# Substitutions in a minibinder against the RecR Toprim domain

The target was the Toprim domain of recombination protein RecR from *Francisella tularensis* subsp. *holarctica*.

Target sequence: TKLCIIESMLDMIAIEEAGIYRGKYFVLNGRISPLDGIGPSELKLDILQQIIADRKIDEVILAISPTVEGETTAHFISQMIAKDIKISRIGFGVP

Starting binder sequence: HSHLSPAGKKAKRKRLKAEIKYYKDQIKKFKELIEKTKKQLKEYIAQGASKDDIDEAKMFIKLYKELLAKKKKGLKEAKKELAKQ

All structures and binding effects described here were computed, and none was measured.

## 1. Tyr22Trp + Glu56Ser

The starting binder was the first template. On its first helix, Tyr22 hydrogen-bonded to the backbone of target Pro66 and lay against target Pro66 and Pro95. On its second, Glu56 grazed target Gly39 and Pro40. Predicted affinity came out about level, so the template stayed.

Trp22 kept the hydrogen bond but traded target Pro95 for Glu71, while Ser56 made no lasting contact. Binder Leu33 gained packing and binder Met59 and Phe60 lost some, so the changes may have cancelled.

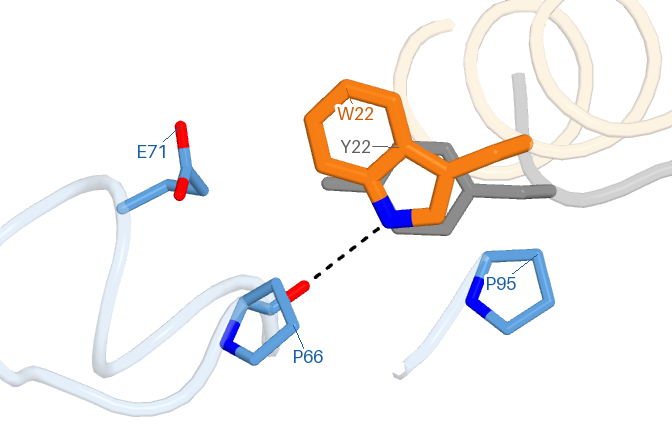
Tyr22Trp, with the old side chain gray, the new one orange, and target Pro66, Glu71 and Pro95 blue. These views use one predicted model apiece and draw its polar contacts as dashes; a bond that most other predictions lack is treated as absent in the text.

## 2. Glu56Gln + Leu63Met

On helix 2, Glu56 sat at the interface's edge, and Leu63 rested on target His75 and Phe76. The prediction suggested better binding, and this mutant became the template.

Met63 kept the same partners and Gln56 only brushed target Gly39, so the contacts did not explain the gain.

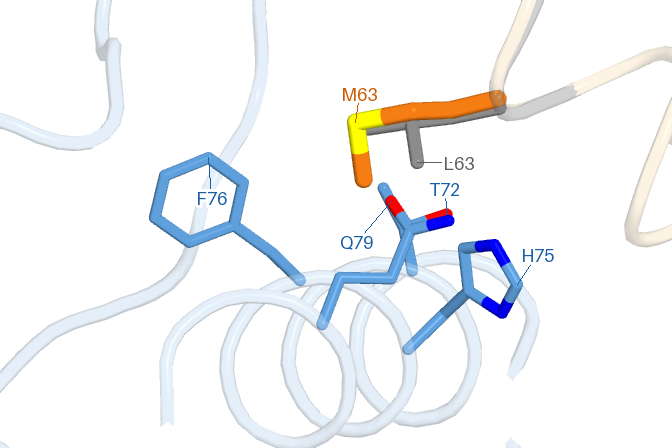
Leu63Met beside target Thr72, His75, Phe76 and Gln79.

## 3. Ile27Val + Tyr64Asn

Binder Ile27, on helix 1, had no regular target partner, while Tyr64, on helix 2, lay against target Pro34 and Thr72. With these substitutions, the binder was predicted to rank far below the template.

It could not be placed reliably on the target. Asparagine probably could not replace a broad ring against proline, though shortening Ile27 might also have loosened the binder's fold.

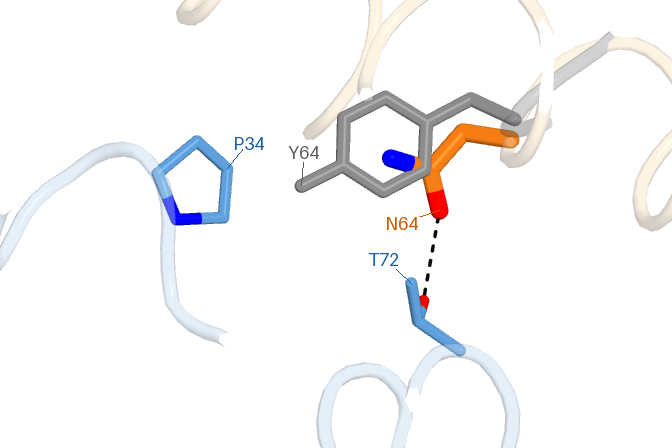
Tyr64Asn beside target Pro34 and Thr72.

## 4. Lys29Trp + Leu67His

Lys29, on helix 1, touched target Val68, and Leu67, on helix 2, nestled among target Glu71, Thr72 and His75. Predicted binding went down sharply, and the template stayed.

No dependable binding arrangement emerged. Tryptophan may have been too bulky, or histidine too polar for the space leucine had filled.

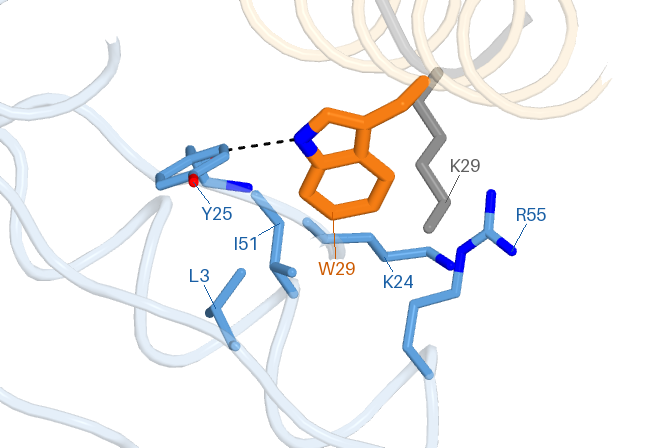
Lys29Trp, with the old binder overlaid on the new pose, near target Leu3, Lys24, Tyr25, Ile51 and Arg55.

## 5. Tyr22Trp + Met63Ala

Binder Tyr22 still met target Pro66 and Pro95, and binder Met63 met target His75 and Phe76. These interface substitutions favored binding in the prediction, and both entered the template.

Trp22 preserved the backbone hydrogen bond and covered target Pro66, Glu71, Val94 and Pro95. Ala63 touched only target Phe76, but binder Phe60 now reached target Gly39 and Phe76, and binder Glu66 settled against target His75. Alanine may have let its neighbours approach while tryptophan covered more surface, though neither effect was isolated.

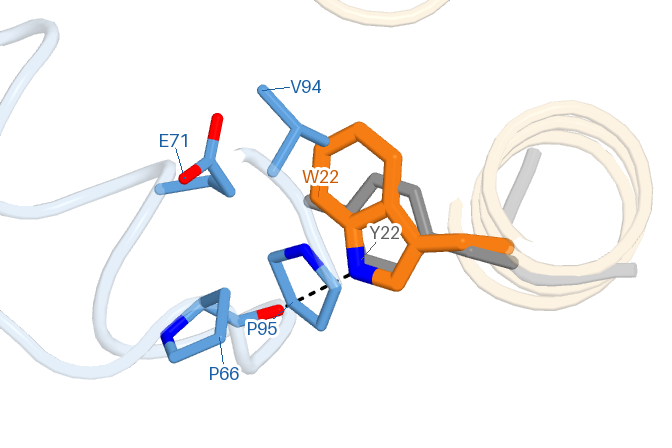
Tyr22Trp among target Pro66, Glu71, Val94 and Pro95.

## 6. Phe60Ile + Leu67Ile

On helix 2, Phe60 contacted target Ile32, Pro34, Gly39 and Phe76, while Leu67 contacted target Glu71, Thr72 and His75. With both replaced, binding was expected to be much poorer, and neither substitution was kept.

The binder's placement became uncertain. Isoleucine branches next to the backbone, and plausibly matched neither phenylalanine's reach nor leucine's shape.

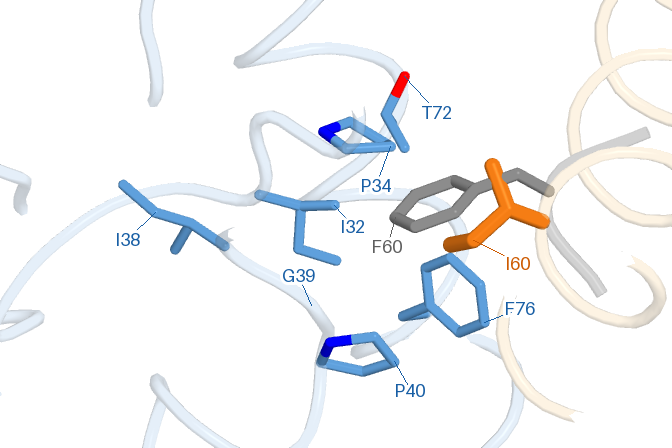
Phe60Ile with target residues including Ile32, Pro34, Gly39 and Phe76.

## 7. Ile45Leu + Gln47Ala

Neither Ile45 nor Gln47, both on helix 1, consistently touched the target. Computed affinity was essentially flat, leaving the template in place.

The new residues also lacked steady partners, which probably explained the tolerance.

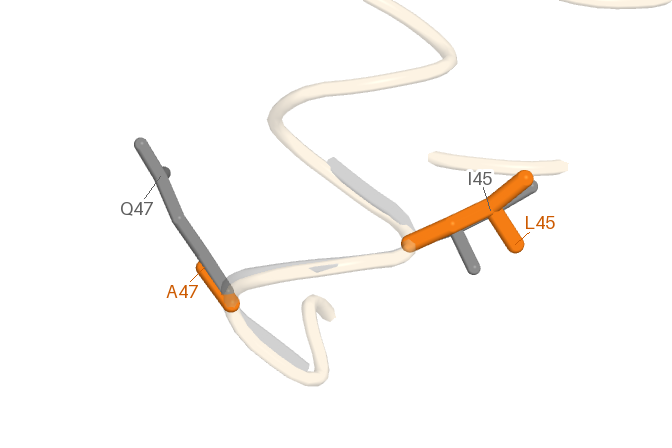
Ile45Leu + Gln47Ala, with no target residue near enough to draw.

## 8. Phe30Val + Gln56Lys

Phe30, on helix 1, pressed against target Val68 and Glu71, and binder Gln56 skimmed target Gly37 and Gly39. Modelling suggested far poorer binding, and the mutant was dropped.

There was no trustworthy complex to inspect. Valine may have left a gap where the ring had been, although the added positive charge could also have mattered.

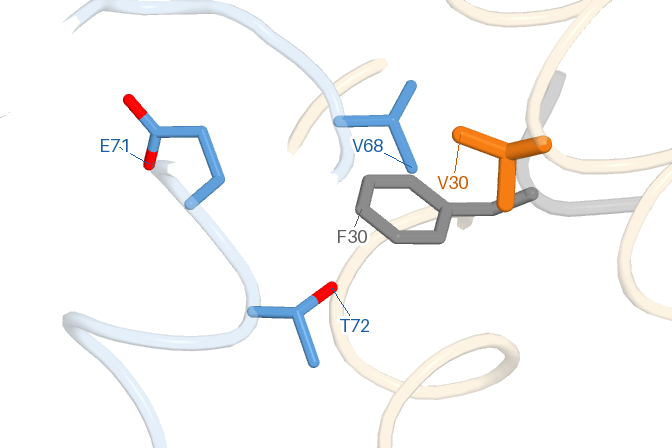
Phe30Val beside target Val68, Glu71 and Thr72.

## 9. Gln26Ile + Phe30Val

Binder Gln26 hydrogen-bonded to the backbone of target Pro66, one helical turn from where Phe30 met target Val68 and Glu71. With this pair, the predicted rank fell far below the template's.

The bound position was again unresolved. Isoleucine's side chain cannot hydrogen-bond, and a second drop involving Phe30Val cast suspicion on that substitution without isolating it.

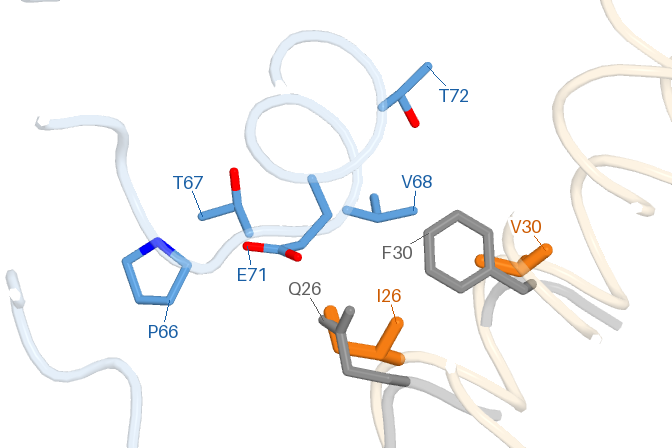
Gln26Ile + Phe30Val near target Pro66, Thr67, Val68, Glu71 and Thr72.

## 10. Phe30His + Lys70Ile

Binder Phe30 lay on target Val68 and Glu71, while Lys70, on helix 2, just reached target His75. Modelled binding dropped steeply, so the template stayed.

No convincing placement was found. Histidine retained a ring but a smaller, more polar one, hinting that target Val68 preferred a hydrophobic partner. Lys70Ile could have contributed too.

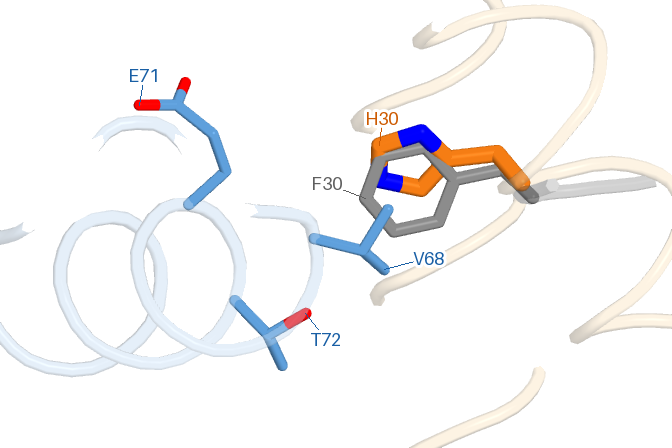
Phe30His beside target Val68, Glu71 and Thr72.

## 11. Glu19Asp + Leu33Val

On helix 1, Glu19 grazed target Pro95 and Leu33 leaned on target Val68. Shortening both disfavored predicted binding, and neither change was carried forward.

Asp19 packed against target Pro95 and Val33 still met target Val68. The losses lay elsewhere: binder Trp22 gave up its backbone hydrogen bond, and binder Leu67 and Lys71 stopped packing against target Glu71. The shorter side chains may have shifted how the whole binder sat.

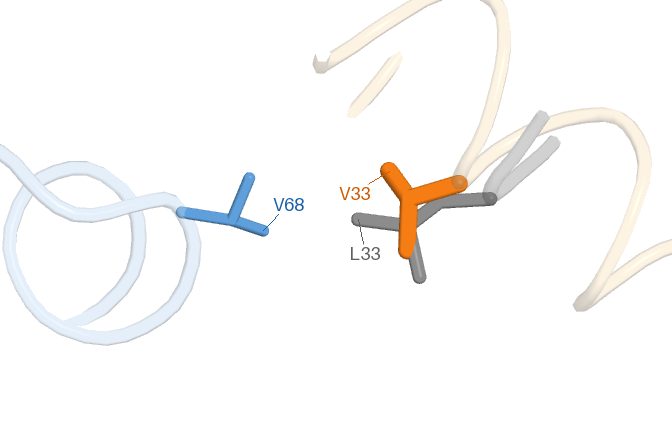
Leu33Val beside target Val68.

## 12. Trp22Tyr + Tyr64Phe

Binder Trp22 spanned target Pro66, Glu71, Val94 and Pro95, and binder Tyr64 touched target Pro34 and Thr72. With both changed, binding was expected to be comparable, and the template was retained.

Tyr22 kept only target Pro66, hydrogen bond included, and Phe64 kept its predecessor's partners, suggesting the hydroxyl at 64 was dispensable. Binder Leu33 reached target Leu35 and binder Gln56 hydrogen-bonded to the backbone of target Gly37, perhaps offsetting the lost packing.

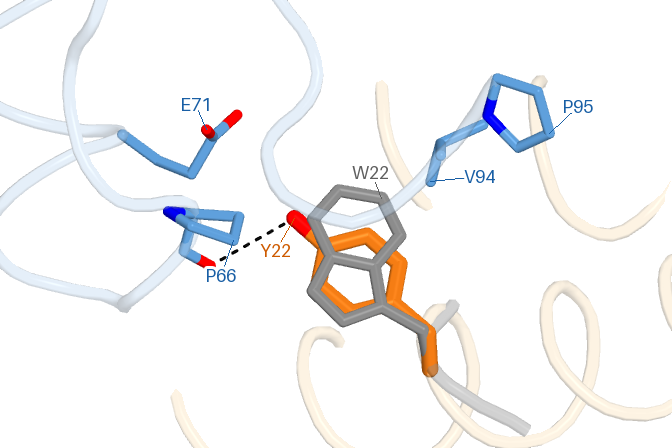
Trp22Tyr among target Pro66, Glu71, Val94 and Pro95.

## 13. Ala63Ile + Lys71Ile

On helix 2, Ala63 touched target Phe76, and Lys71 formed a salt bridge with target Glu71. Predicted affinity was far down, and the mutant was set aside.

The modelled complex was unreliable. Isoleucine at 71 could not pair with a negative charge, and at 63 its branching might have crowded target Phe76 where flexible methionine had fitted.

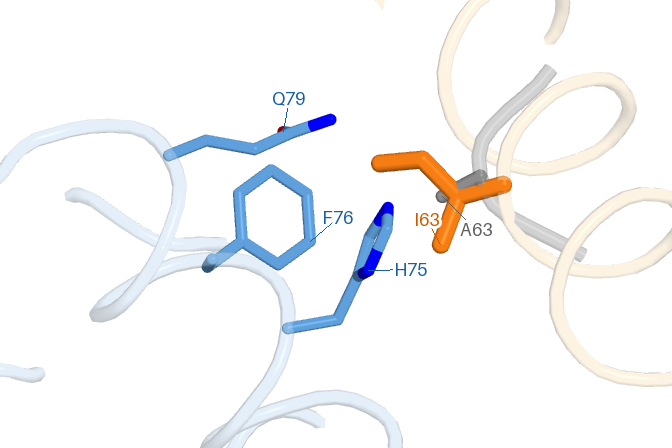
Ala63Ile beside target His75, Phe76 and Gln79.

## 14. Leu33Trp + Lys70Tyr

Binder Leu33 rested on target Val68, and binder Lys70 lightly touched target His75. The calculation suggested much poorer binding, so the template stayed.

The binder found no well-defined position. Either large ring may have demanded more room than the surface offered.

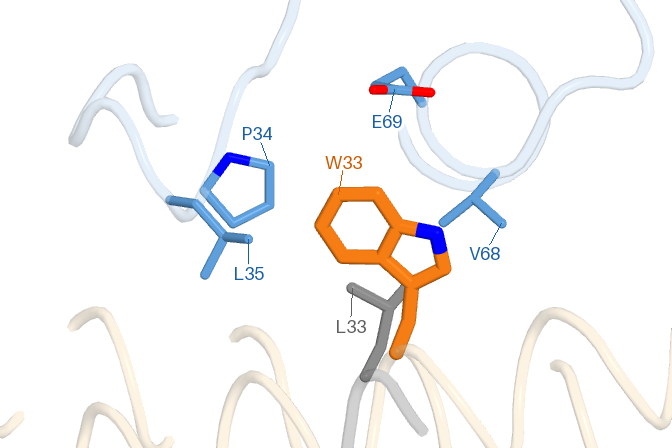
Leu33Trp near target Pro34, Leu35, Val68 and Glu69.

## 15. Tyr64Trp + Lys71Ala

Binder Tyr64 sat against target Pro34 and Thr72, while binder Lys71 paired with target Glu71. With these substitutions, the mutant ranked far beneath the template in predicted binding.

Its contacts could not be read with confidence. Alanine removed the charge needed for the salt bridge, as in mutant 13, and tryptophan may have overfilled a site that accepted tyrosine and phenylalanine.

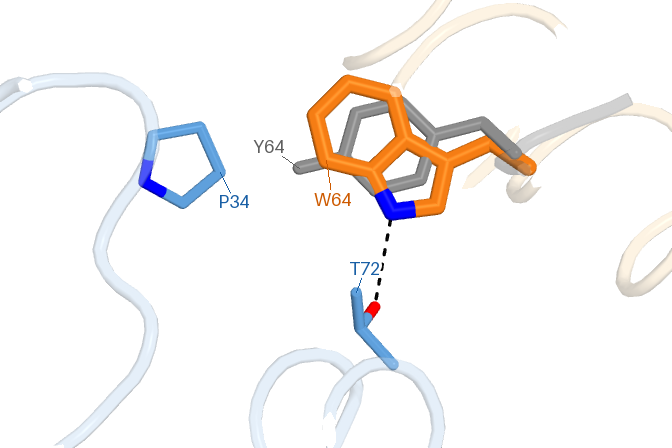
Tyr64Trp beside target Pro34 and Thr72.

## 16. Gln40Leu + Asp52His

Gln40, on helix 1, scarcely reached target Leu35, and Asp52, on helix 2, had no stable target partner. Predicted binding went up, and this mutant became the template.

Leu40 packed against target Pro34 and Leu35, a good match of nonpolar surfaces. His52 hydrogen-bonded to target Glu42, which aspartate's negative charge might have repelled. Either or both could have supplied the gain.

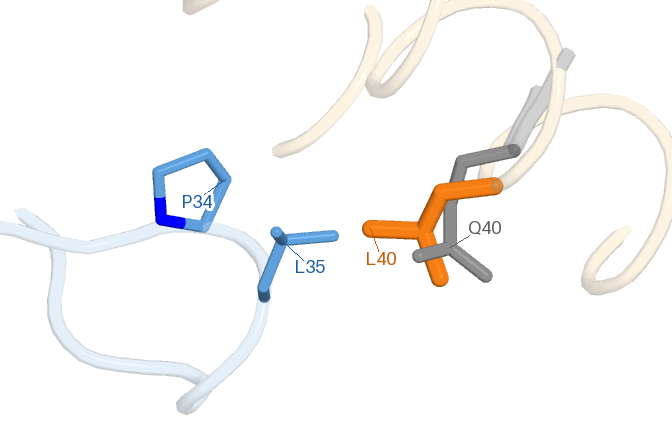
Gln40Leu beside target Pro34 and Leu35.

## 17. Leu33Tyr + Phe60Leu

Binder Leu33 met target Val68, and binder Phe60 now lay among target Ile32, Pro34, Gly39, Thr72 and Phe76. These interface substitutions strongly disfavored computed binding and were discarded.

No reliable pose resulted. Leucine may have underfilled the site at 60, or tyrosine crowded the one at 33, echoing mutants 6 and 14.

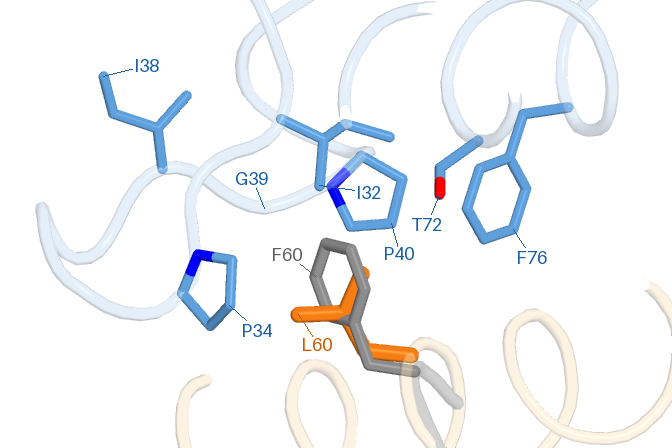
Phe60Leu with target residues including Ile32, Pro34, Thr72 and Phe76.

## 18. His52Tyr + Ala63Ser

Binder His52 hydrogen-bonded to target Glu42, and binder Ala63 contacted target Phe76. With both replaced, binding was expected to be far poorer, and the template stayed.

Tyr52 lost the hydrogen bond and only grazed target Ser41. Ser63 still met target Phe76, but binder Phe60 lost target Thr72. The missing bond and a polar hydroxyl beside a hydrophobic ring were both plausible causes.

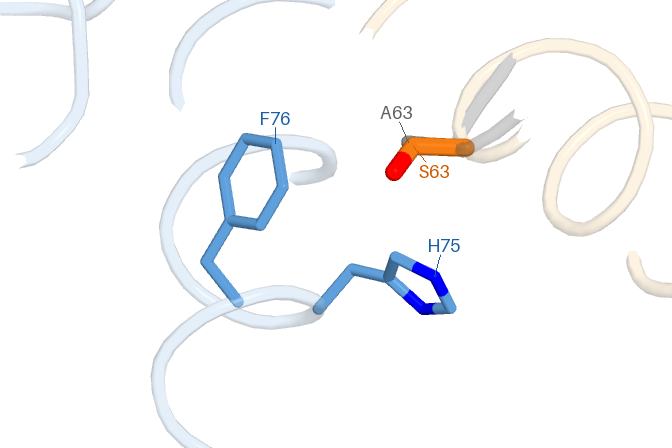
Ala63Ser beside target His75 and Phe76.

## What the predictions favored

The best design was mutant 16, which carried Tyr22Trp + Gln40Leu + Asp52His + Glu56Gln + Leu63Ala relative to the start. It was predicted to bind far better, with a confidently modelled interface.

Final binder sequence: HSHLSPAGKKAKRKRLKAEIKWYKDQIKKFKELIEKTKKLLKEYIAQGASKHDIDQAKMFIKAYKELLAKKKKGLKEAKKELAKQ

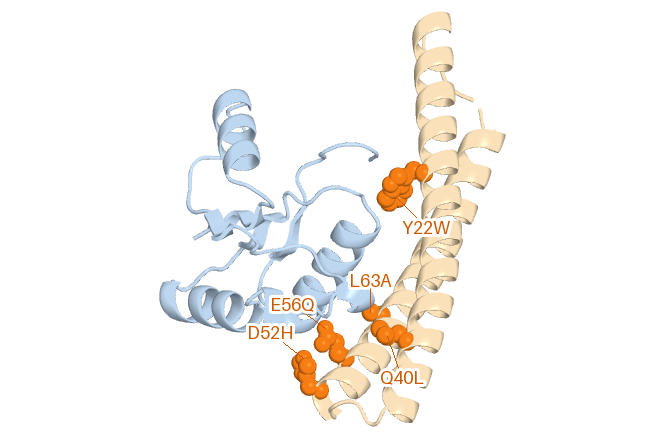
The final complex, with the target pale blue, the binder pale orange and side chains that differ from the start as orange spheres.

Substitutions came in pairs, so preferences at single positions remained inferences. On binder helix 1, the predictions favored tryptophan or tyrosine at 22 and glutamine at 26, each hydrogen-bonding to the backbone of target Pro66. They also favored hydrophobic Phe30 and Leu33 around target Val68, and Leu40 against target Pro34 and Leu35.

On helix 2, they favored Phe60 among target Ile32, Pro34 and Phe76, a small nonpolar alanine at 63, tyrosine or phenylalanine at 64, and Leu67 against target Thr72 and His75. Polar contacts flanked this patch: binder His52 with target Glu42, binder Glu66 with target His75 and Gln79, and binder Lys71 with target Glu71.

The binder changes to avoid were those accompanying large predicted losses: shrinking Phe30 or Phe60, placing large rings at 29 or 33, using isoleucine or serine at 63, using asparagine or tryptophan at 64, reshaping Leu67, and giving up the polar contacts of Gln26, His52 or Lys71.